Nanobody design against an actinomycete Clp R domain-containing protein

The starting design is a 117-residue nanobody that sets all three CDR loops against a largely helical face of its target, a Clp R domain-containing protein from Actinomycetes. All structures and outcomes described here are model predictions rather than experimental findings.

Target: MLVLDRLIAKSPFAVVVTAALEESRRRGDRRLGTEHLLLGLLHDPDSALALGIGLAEARAALDRLDRAALAALGIEVEGLRPAEVPARRGKLTLGAFTSGARAVVNEAIGGTPRPRDPAQLLRVLVKLSPPDPAADLLAELGVDREAVHRWLDSRT

Starting design: QVQLQESGGGLVQAGGSLRLSCKASGIIFFLSIMTWYRQAPGKERELVALIDIFGDIYTVDSVKGRFTISRDNVQNTVYLEMNNLKPEDTAVYYCNADDQIKEKDYWGQGTQVTVSS

In silico complex, binder last:
């Protein structure tokens, strides 16, 4: 079942977040983190141009970071199931956002239930610092954050 | 001004079917985990089915195969298709929206489902 079948394609913001969900799913990740928001953002042409990186390049960089992290820990991860049965109100629900991803989206939304512009996500993501996963990914890709900030400011 | 509006309940004979709907407003629906709960008289409220932001579904064993949850992110509506209804399914059914961004959940008013023998 494709998640995109159930979303409207009328808001570029919603399209980017939907793409982030899909990126998380294609990787087999149980949670949506800031790194997936960044991958999703690269589905937006203006954001990709501003960042100066491509989606394939970013996917490969994230794979490299994951391999390095697993190698450093020496851990083999068995195929984990999503939380199969949520407790009554448990926070171990399928598809939950990480706390970092929640913070990014909440700031980008700015109180509106119908956000529109992916640049709002880009602005928040490029302010993140290591060890945030998106910040690490931006660093691995060599993104010039100050250039992105200037690009964003020029649009207002 | 979050609102969850449930509908589709009613009286039905055993073996029958109903489709519950819950229309949401004032929330970012596609980023909410949607859950149907039910509460029979004198019993605790229990989870029936859940659909997350990825579209992954969990259904309790007592209704698995008979009830199907789905969502329509265009209409901001979650559904519960209830087939082969039994008298023990009689309850008030509640819609819950768990906003994954604000870390708040919201409840509908409930809709009565009564299954007669």
């Amino acid at each position: 079942m494709l998640v995109l079948d159930r979303l409207i394609a009328k808001s570029p913001f919603a399209v980017v977040v939907t793409a982030a969900l899909e990126e998380s799913r294609r990787r087999g990740d149980r949670r949506l983190g800031t790194e997936h928001l960044l991958l999703g953002l690269l589905h937006d042409p203006d954001s990709a141009l501003a960042l100066g990186i491509g989606l394939a390049e970013a996917r490969a960089a994230l794979d490299r970071l994951d391999r390095a992290a697993l190698a450093a820990l020496g851990i083999e991860v068995e195929g984990l199931r999503p939380a199969e049965v949520p407790a009554r109100r448990g926070k171990l629900t399928l598809g939950a956002f990480t706390s970092g991803a929640r913070a990014v989206v909440n700031e980008a939304i700015g109180g509106t239930p119908r956000p529109r512009d992916p640049a709002q996500l880009l602005r928040v993501l490029v302010k993140l610092s290591p060890p945030d996963p998106a910040a690490d990914l931006l660093a691995e890709l060599g993104v010039d954050r100050e250039a992105v900030h200037r690009w964003l400011d020029s649009r207002t | 001004q979050v609102q969850l509006q449930e509908s589709g309940g009613g009286l039905v004979q055993a073996g029958g079917s109903l489709r519950l709907s819950c229309k949401a407003s004032g929330i970012i629906f596609f980023l909410s985990i949607m859950t149907w709960y039910r509460q029979a008289p004198g019993k605790e409220r229990e989870l029936v089915a859940l659909i997350d932001i990825f579209g992954d579904i969990y259904t309790v064993d007592s209704v698995k195969g008979r009830f199907t949850i789905s969502r329509d992110n265009v209409q901001n509506t979650v559904y519960l298709e209830m087939n082969n209804l039994k008298p023990e399914d009689t309850a008030v059914y509640y819609c819950n929206a768990d906003d994954q961004i604000k870390e708040k959940d919201y409840w509908g008013q409930g809709t009565q489902v009564t299954v007669s023998s």

Numbering runs sequentially along each chain, not by an antibody scheme, and residues are the binder's unless marked as the target's. In CDR1, Ile28 rests on target Ile109 and Pro113, while Phe30 and Leu31 cover target Ala14, Val17 and Phe97. In CDR2, Ile53 and Phe54 meet target Leu21, and Asp56 pairs with target Arg25. In CDR3, Gln100 and Ile101 lie against target Phe97, Lys102 hydrogen-bonds to target Asn106, and Glu103 pairs with target Arg102.

Leu31Ala + Asp52Trp + Asp105Glu ranks far lower than the start. The mutant cannot be placed reliably on the target. Only Leu31 had steady contacts, with target Val17 and Phe97, so shortening it may uncover that hydrophobic patch, though the bulky tryptophan could also interfere.

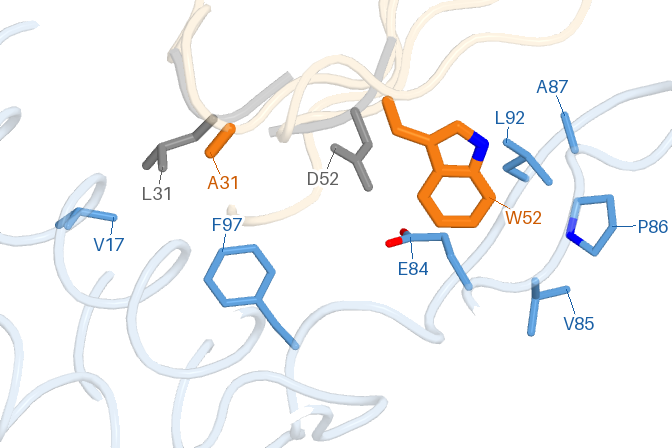
Asp52Trp and Leu31Ala near target Val17, Val85 and Phe97, with old side chains gray, new ones orange and target residues blue. In every panel, a dashed line is a polar contact in that particular model; the description keeps to bonds found in a majority of the models.

Leu50Met + Gly55Leu + Asp105Glu underperforms in silico, with no dependable pose. None of the replaced residues steadily touches the target, so the contacts do not explain this.

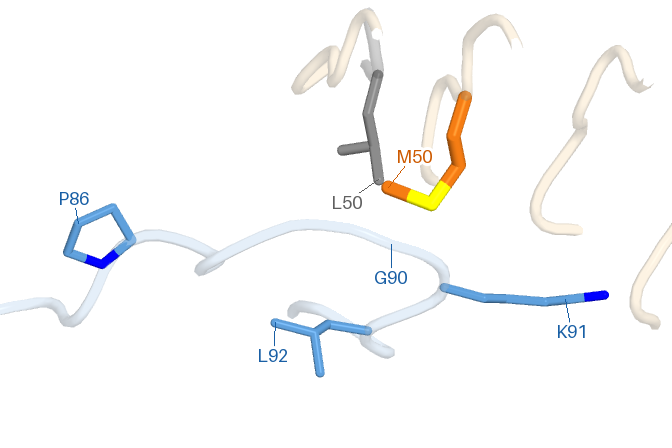
Leu50Met near target Pro86, Gly90 and Lys91.

Phe30Lys + Asp98Gly is predicted to impair binding severely and leaves the placement uncertain. Phe30 lay on target Ala14 and Val17, a nonpolar surface that probably suits a charged lysine poorly. Asp98 had no steady contact, but glycine might loosen CDR3.

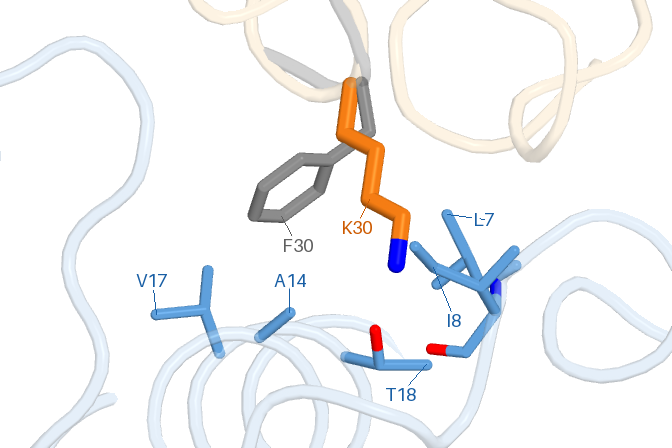
Phe30Lys, laid onto the earlier pose, near target Ala14 and Val17.

Phe54Trp + Tyr58His + Ile101Glu is a much poorer predicted binder, without a settled pose. Phe54 met target Leu21 and Arg25, and Tyr58 only grazed the target. A plausible culprit is Glu101, which brings a charge where isoleucine covered target Phe97 and Val105.

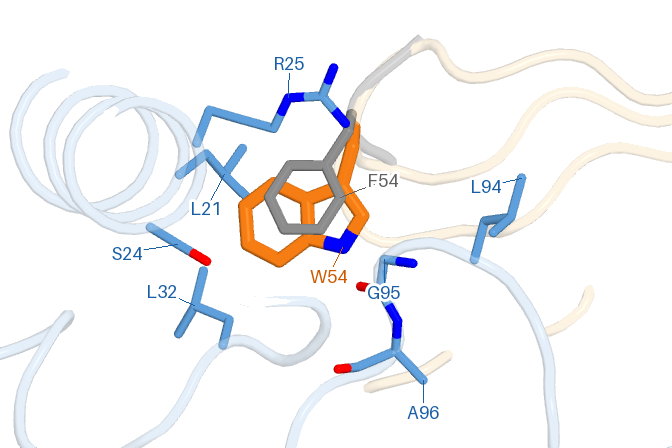
Phe54Trp, laid onto the earlier pose, near target Leu21, Ser24 and Arg25.

Phe54Trp + Ile101Val + Lys102Arg outperforms the start in silico and becomes the best design so far. In a shifted pose, Trp54 keeps the phenylalanine's contacts, reaches target Ala96, and hydrogen-bonds to target Ser24 and the Leu21 backbone; its indole offers a donor that phenylalanine lacks. Val101 stays on target Phe97 and Val105 and takes over from Gln100 a backbone hydrogen bond to target Arg102. The binder's Arg102 keeps the bond to target Asn106 and also reaches the target Gly110 backbone. Any of these mutations may contribute.

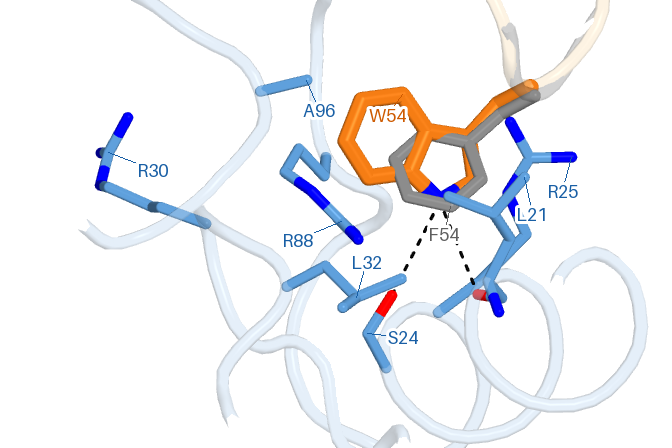
Phe54Trp near target Leu21, Ser24, Arg25 and Ala96.

Ile28Val + Ile53Leu is predicted to improve binding, and both mutations are carried forward. Val28 stays on target Pro113 and trades target Ile109 for Pro115, while Val101 picks up that isoleucine. Leu53 touches target Leu21, Ala96 and Phe97 as before, and Leu31 eases off target Val17. The gain may reflect a better hydrophobic fit.

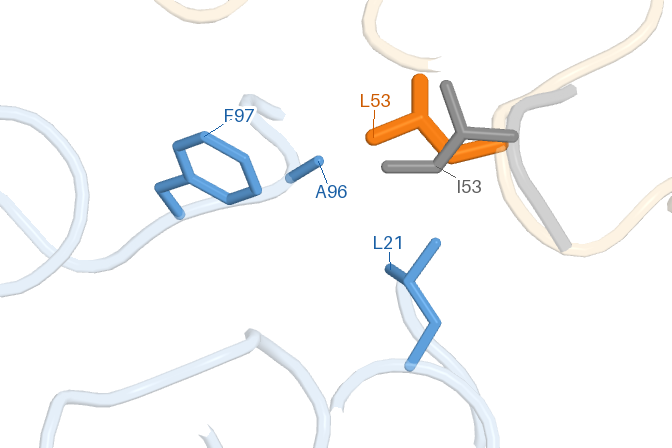
Ile53Leu near target Leu21, Ala96 and Phe97.

Phe30Tyr + Ile33Glu + Gly55Asn ranks higher and becomes the best design so far. Where Ile33 had no steady partner, Glu33 forms salt bridges with target Arg88 and Lys91. The pose shifts, Asp52 also pairs with target Arg88, and Tyr58 settles against target Arg88 and Arg89, although Val101 leaves target Ile109. Tyr30 keeps the old ring's contacts and Asn55 makes no steady ones, so charge pairing with this basic loop is the likeliest explanation.

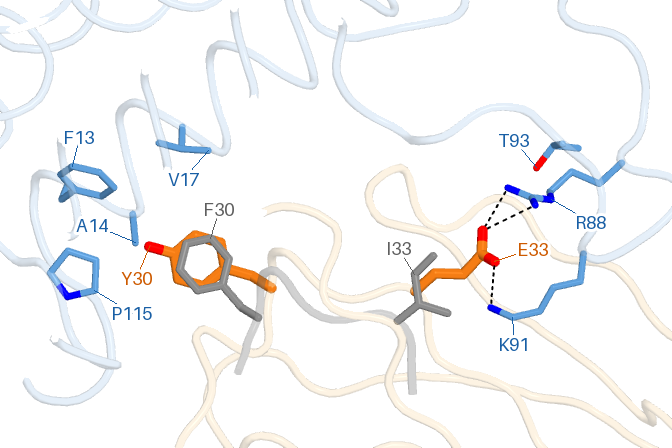
Phe30Tyr and Ile33Glu near target Ala14, Val17, Arg88 and Lys91.

Tyr30Phe + Leu53Ile + Trp54Phe is predicted to diminish binding. These reversions preserve the packing partners, but Phe54 loses the hydrogen bonds to target Ser24 and the Leu21 backbone. That suggests the indole matters, without isolating it.

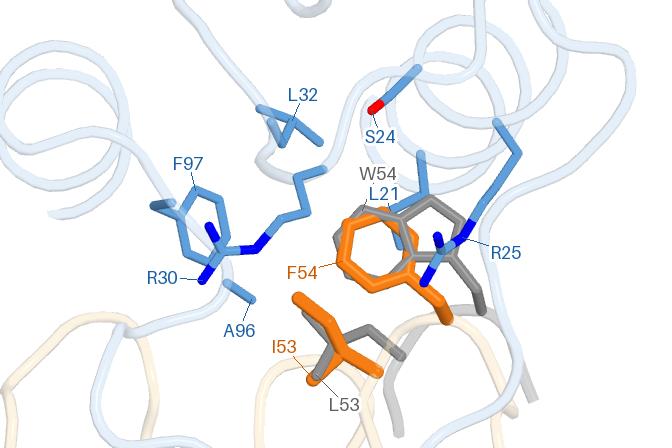
Trp54Phe and Leu53Ile near target Leu21, Ser24 and Phe97.

Gly26Ile + Tyr30Asn + Leu53Phe underperforms badly in silico, and no convincing pose emerges. Gly26 only brushed target Pro113. Asn30 removes the ring from target Ala14 and Val17, while Phe53 may crowd the space that leucine fills between target Leu21, Ala96 and Phe97.

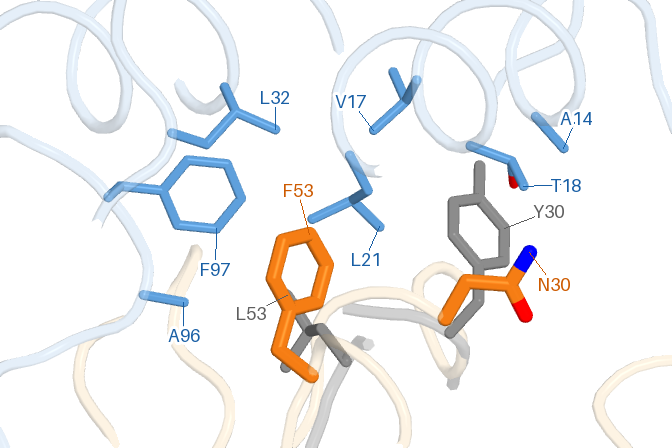
Leu53Phe and Tyr30Asn, laid onto the earlier pose, near target Val17, Leu21 and Phe97.

With Leu31Arg + Leu50Val, the design ranks far lower and cannot be positioned reliably. Leu31 only skimmed target Val17, Phe97 and Val105, but arginine there would put a charge in hydrophobic surroundings. The shorter Val50 may also lose leucine's contact with target Arg88 and Lys91.

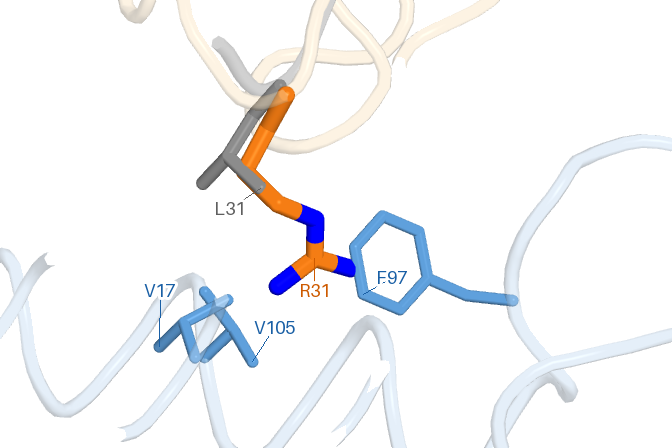
Leu31Arg, laid onto the earlier pose, near target Val17, Phe97 and Val105.

Gly26Asn + Trp54Thr + Val101Gln is a far poorer predicted binder, and its pose is unresolved. Position 26 is peripheral. Threonine is probably too small to replace the indole against target Leu21, Arg25 and Ala96, and glutamine brings a polar amide to target Phe97 and Val105.

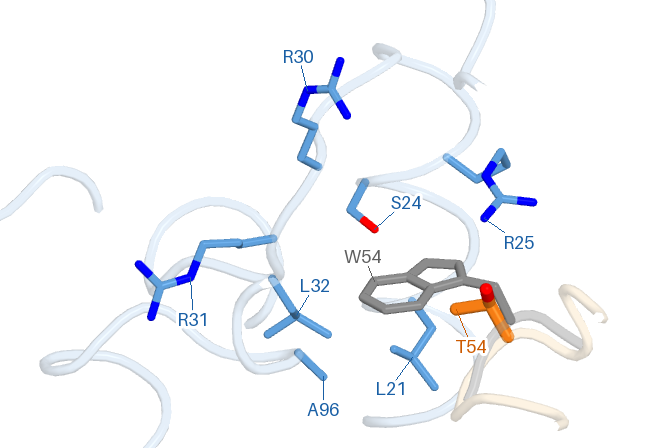
Trp54Thr, laid onto the earlier pose, near target Leu21, Ser24 and Arg25.

Glu33Asp + Tyr58Lys + Arg102Lys is predicted to diminish binding sharply. Asp33 and Lys58 lose hold of the target's basic loop, perhaps through shorter reach and charge repulsion, respectively. Lys102 gives up arginine's hydrogen bonds and merely grazes target Asn106. As the pose shifts, Tyr30, Asp52 and Leu53 also shed contacts.

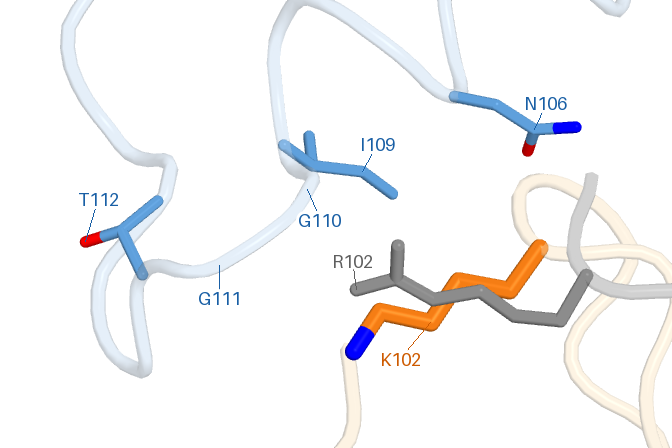
Arg102Lys near target Asn106 and Gly110.

Ile27Tyr + Gln100Met ranks lower. Either residue at 27 scarcely reaches target Pro113. Met100 still lies on target Ala96 and Phe97 but lacks glutamine's hydrogen bond to the target Ala96 backbone, a likely source of the drop.

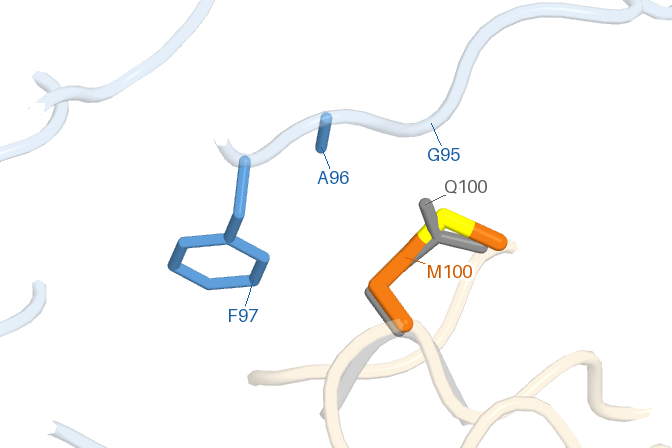
Gln100Met near target Gly95, Ala96 and Phe97.

Tyr30Ser + Leu50Phe is predicted to impair binding. Ser30 no longer covers target Ala14 and Val17. Phe50 adds target Gly90 to leucine's contacts and Val74 meets target Ile8, but Glu33 loses target Lys91 and the binder's Arg102 loses its bond to target Asn106. The new packing apparently does not compensate.

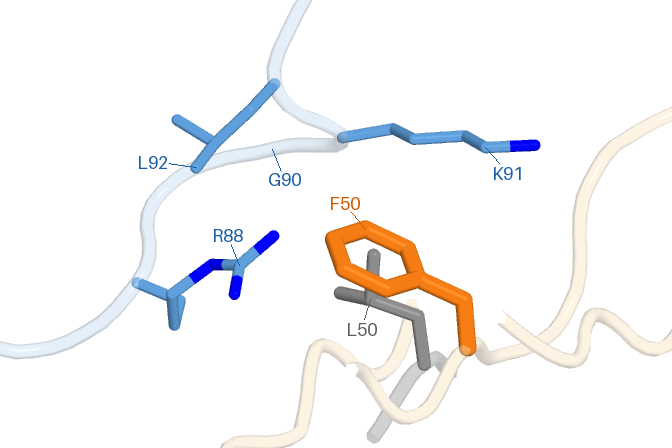
Leu50Phe near target Arg88, Gly90 and Lys91.

Glu33Asp + Arg102Leu gives a poorer predicted binder. Asp33 retains target Lys91, but it, Asp52 and Tyr58 all let go of target Arg88, again suggesting that glutamate's length matters. Leucine's side chain cannot hydrogen-bond to target Asn106 or Gly110. Val101 regains target Ile109, while Tyr30 loses target Val17.

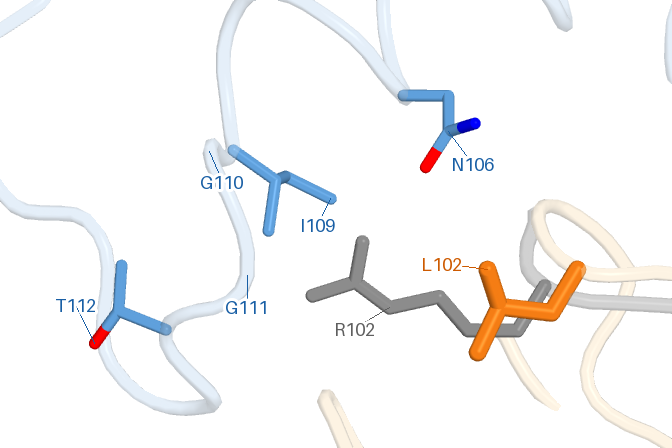
Arg102Leu near target Asn106, Ile109 and Gly110.

Gln100Val + Val101Trp + Arg102His underperforms heavily in silico, with no reliable placement. The mutations probably disrupt hydrogen bonds to target Ala96, Asn106 and Gly110, and tryptophan may overfill valine's site on target Phe97 and Val105.

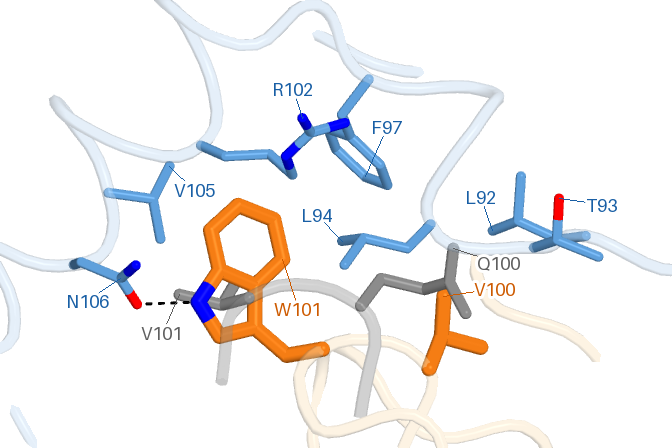
Val101Trp and Gln100Val near target Phe97, Arg102 and Val105.

Tyr30Met + Trp54Phe + Val101Phe ranks far lower and finds no clear pose. It removes the ring on target Ala14 and Val17 and the indole bonded to target Ser24. Phe101 may also be too bulky beside target Phe97 and Val105.

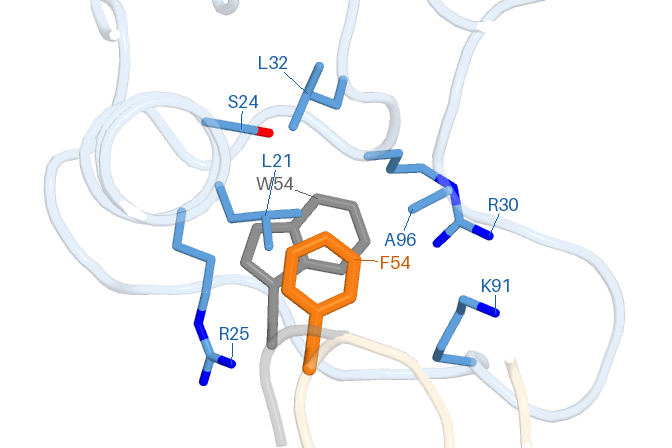
Trp54Phe near target Leu21, Ser24 and Arg25.

The best design overall is Ile28Val + Phe30Tyr + Ile33Glu + Ile53Leu + Phe54Trp + Gly55Asn + Ile101Val + Lys102Arg. It is a far better predicted binder than the start, with a confidently modelled interface.

Final design: QVQLQESGGGLVQAGGSLRLSCKASGIVFYLSEMTWYRQAPGKERELVALIDLWNDIYTVDSVKGRFTISRDNVQNTVYLEMNNLKPEDTAVYYCNADDQVREKDYWGQGTQVTVSS

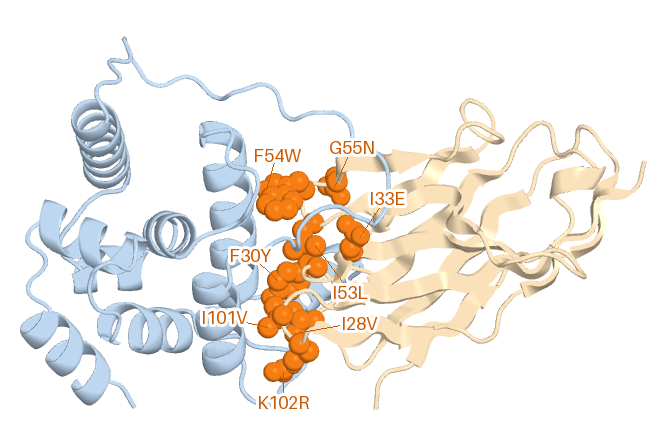
The final complex, with the target pale blue, the binder pale orange and side chains that differ from the start as orange spheres.

The predictions favor a hydrophobic center over target Ala14, Val17, Leu21, Phe97 and Val105: an aromatic ring at binder position 30, leucines at 31 and 53, tryptophan at 54 and a compact aliphatic residue at 101. Around it they favor hydrogen-bonding side chains, with Trp54 reaching target Ser24, Gln100 the target Ala96 backbone, and the binder's Arg102 reaching target Asn106 and Gly110. Acidic residues suit the basic rim, where Glu33, Asp52 and Asp98 engage target Arg88 and Lys91, flanked by Leu50 and Tyr58, while Asp56 and Glu103 pair with target Arg25 and Arg102.

Because the mutations come in groups, these preferences are inferences. Within that limit, the predictions argue against charge at 30, 31 or 101, small polar residues at 30 or 54, aromatic bulk at 53 or 101, a shorter acid at 33, and loss of hydrogen bonding at 54, 100 or 102.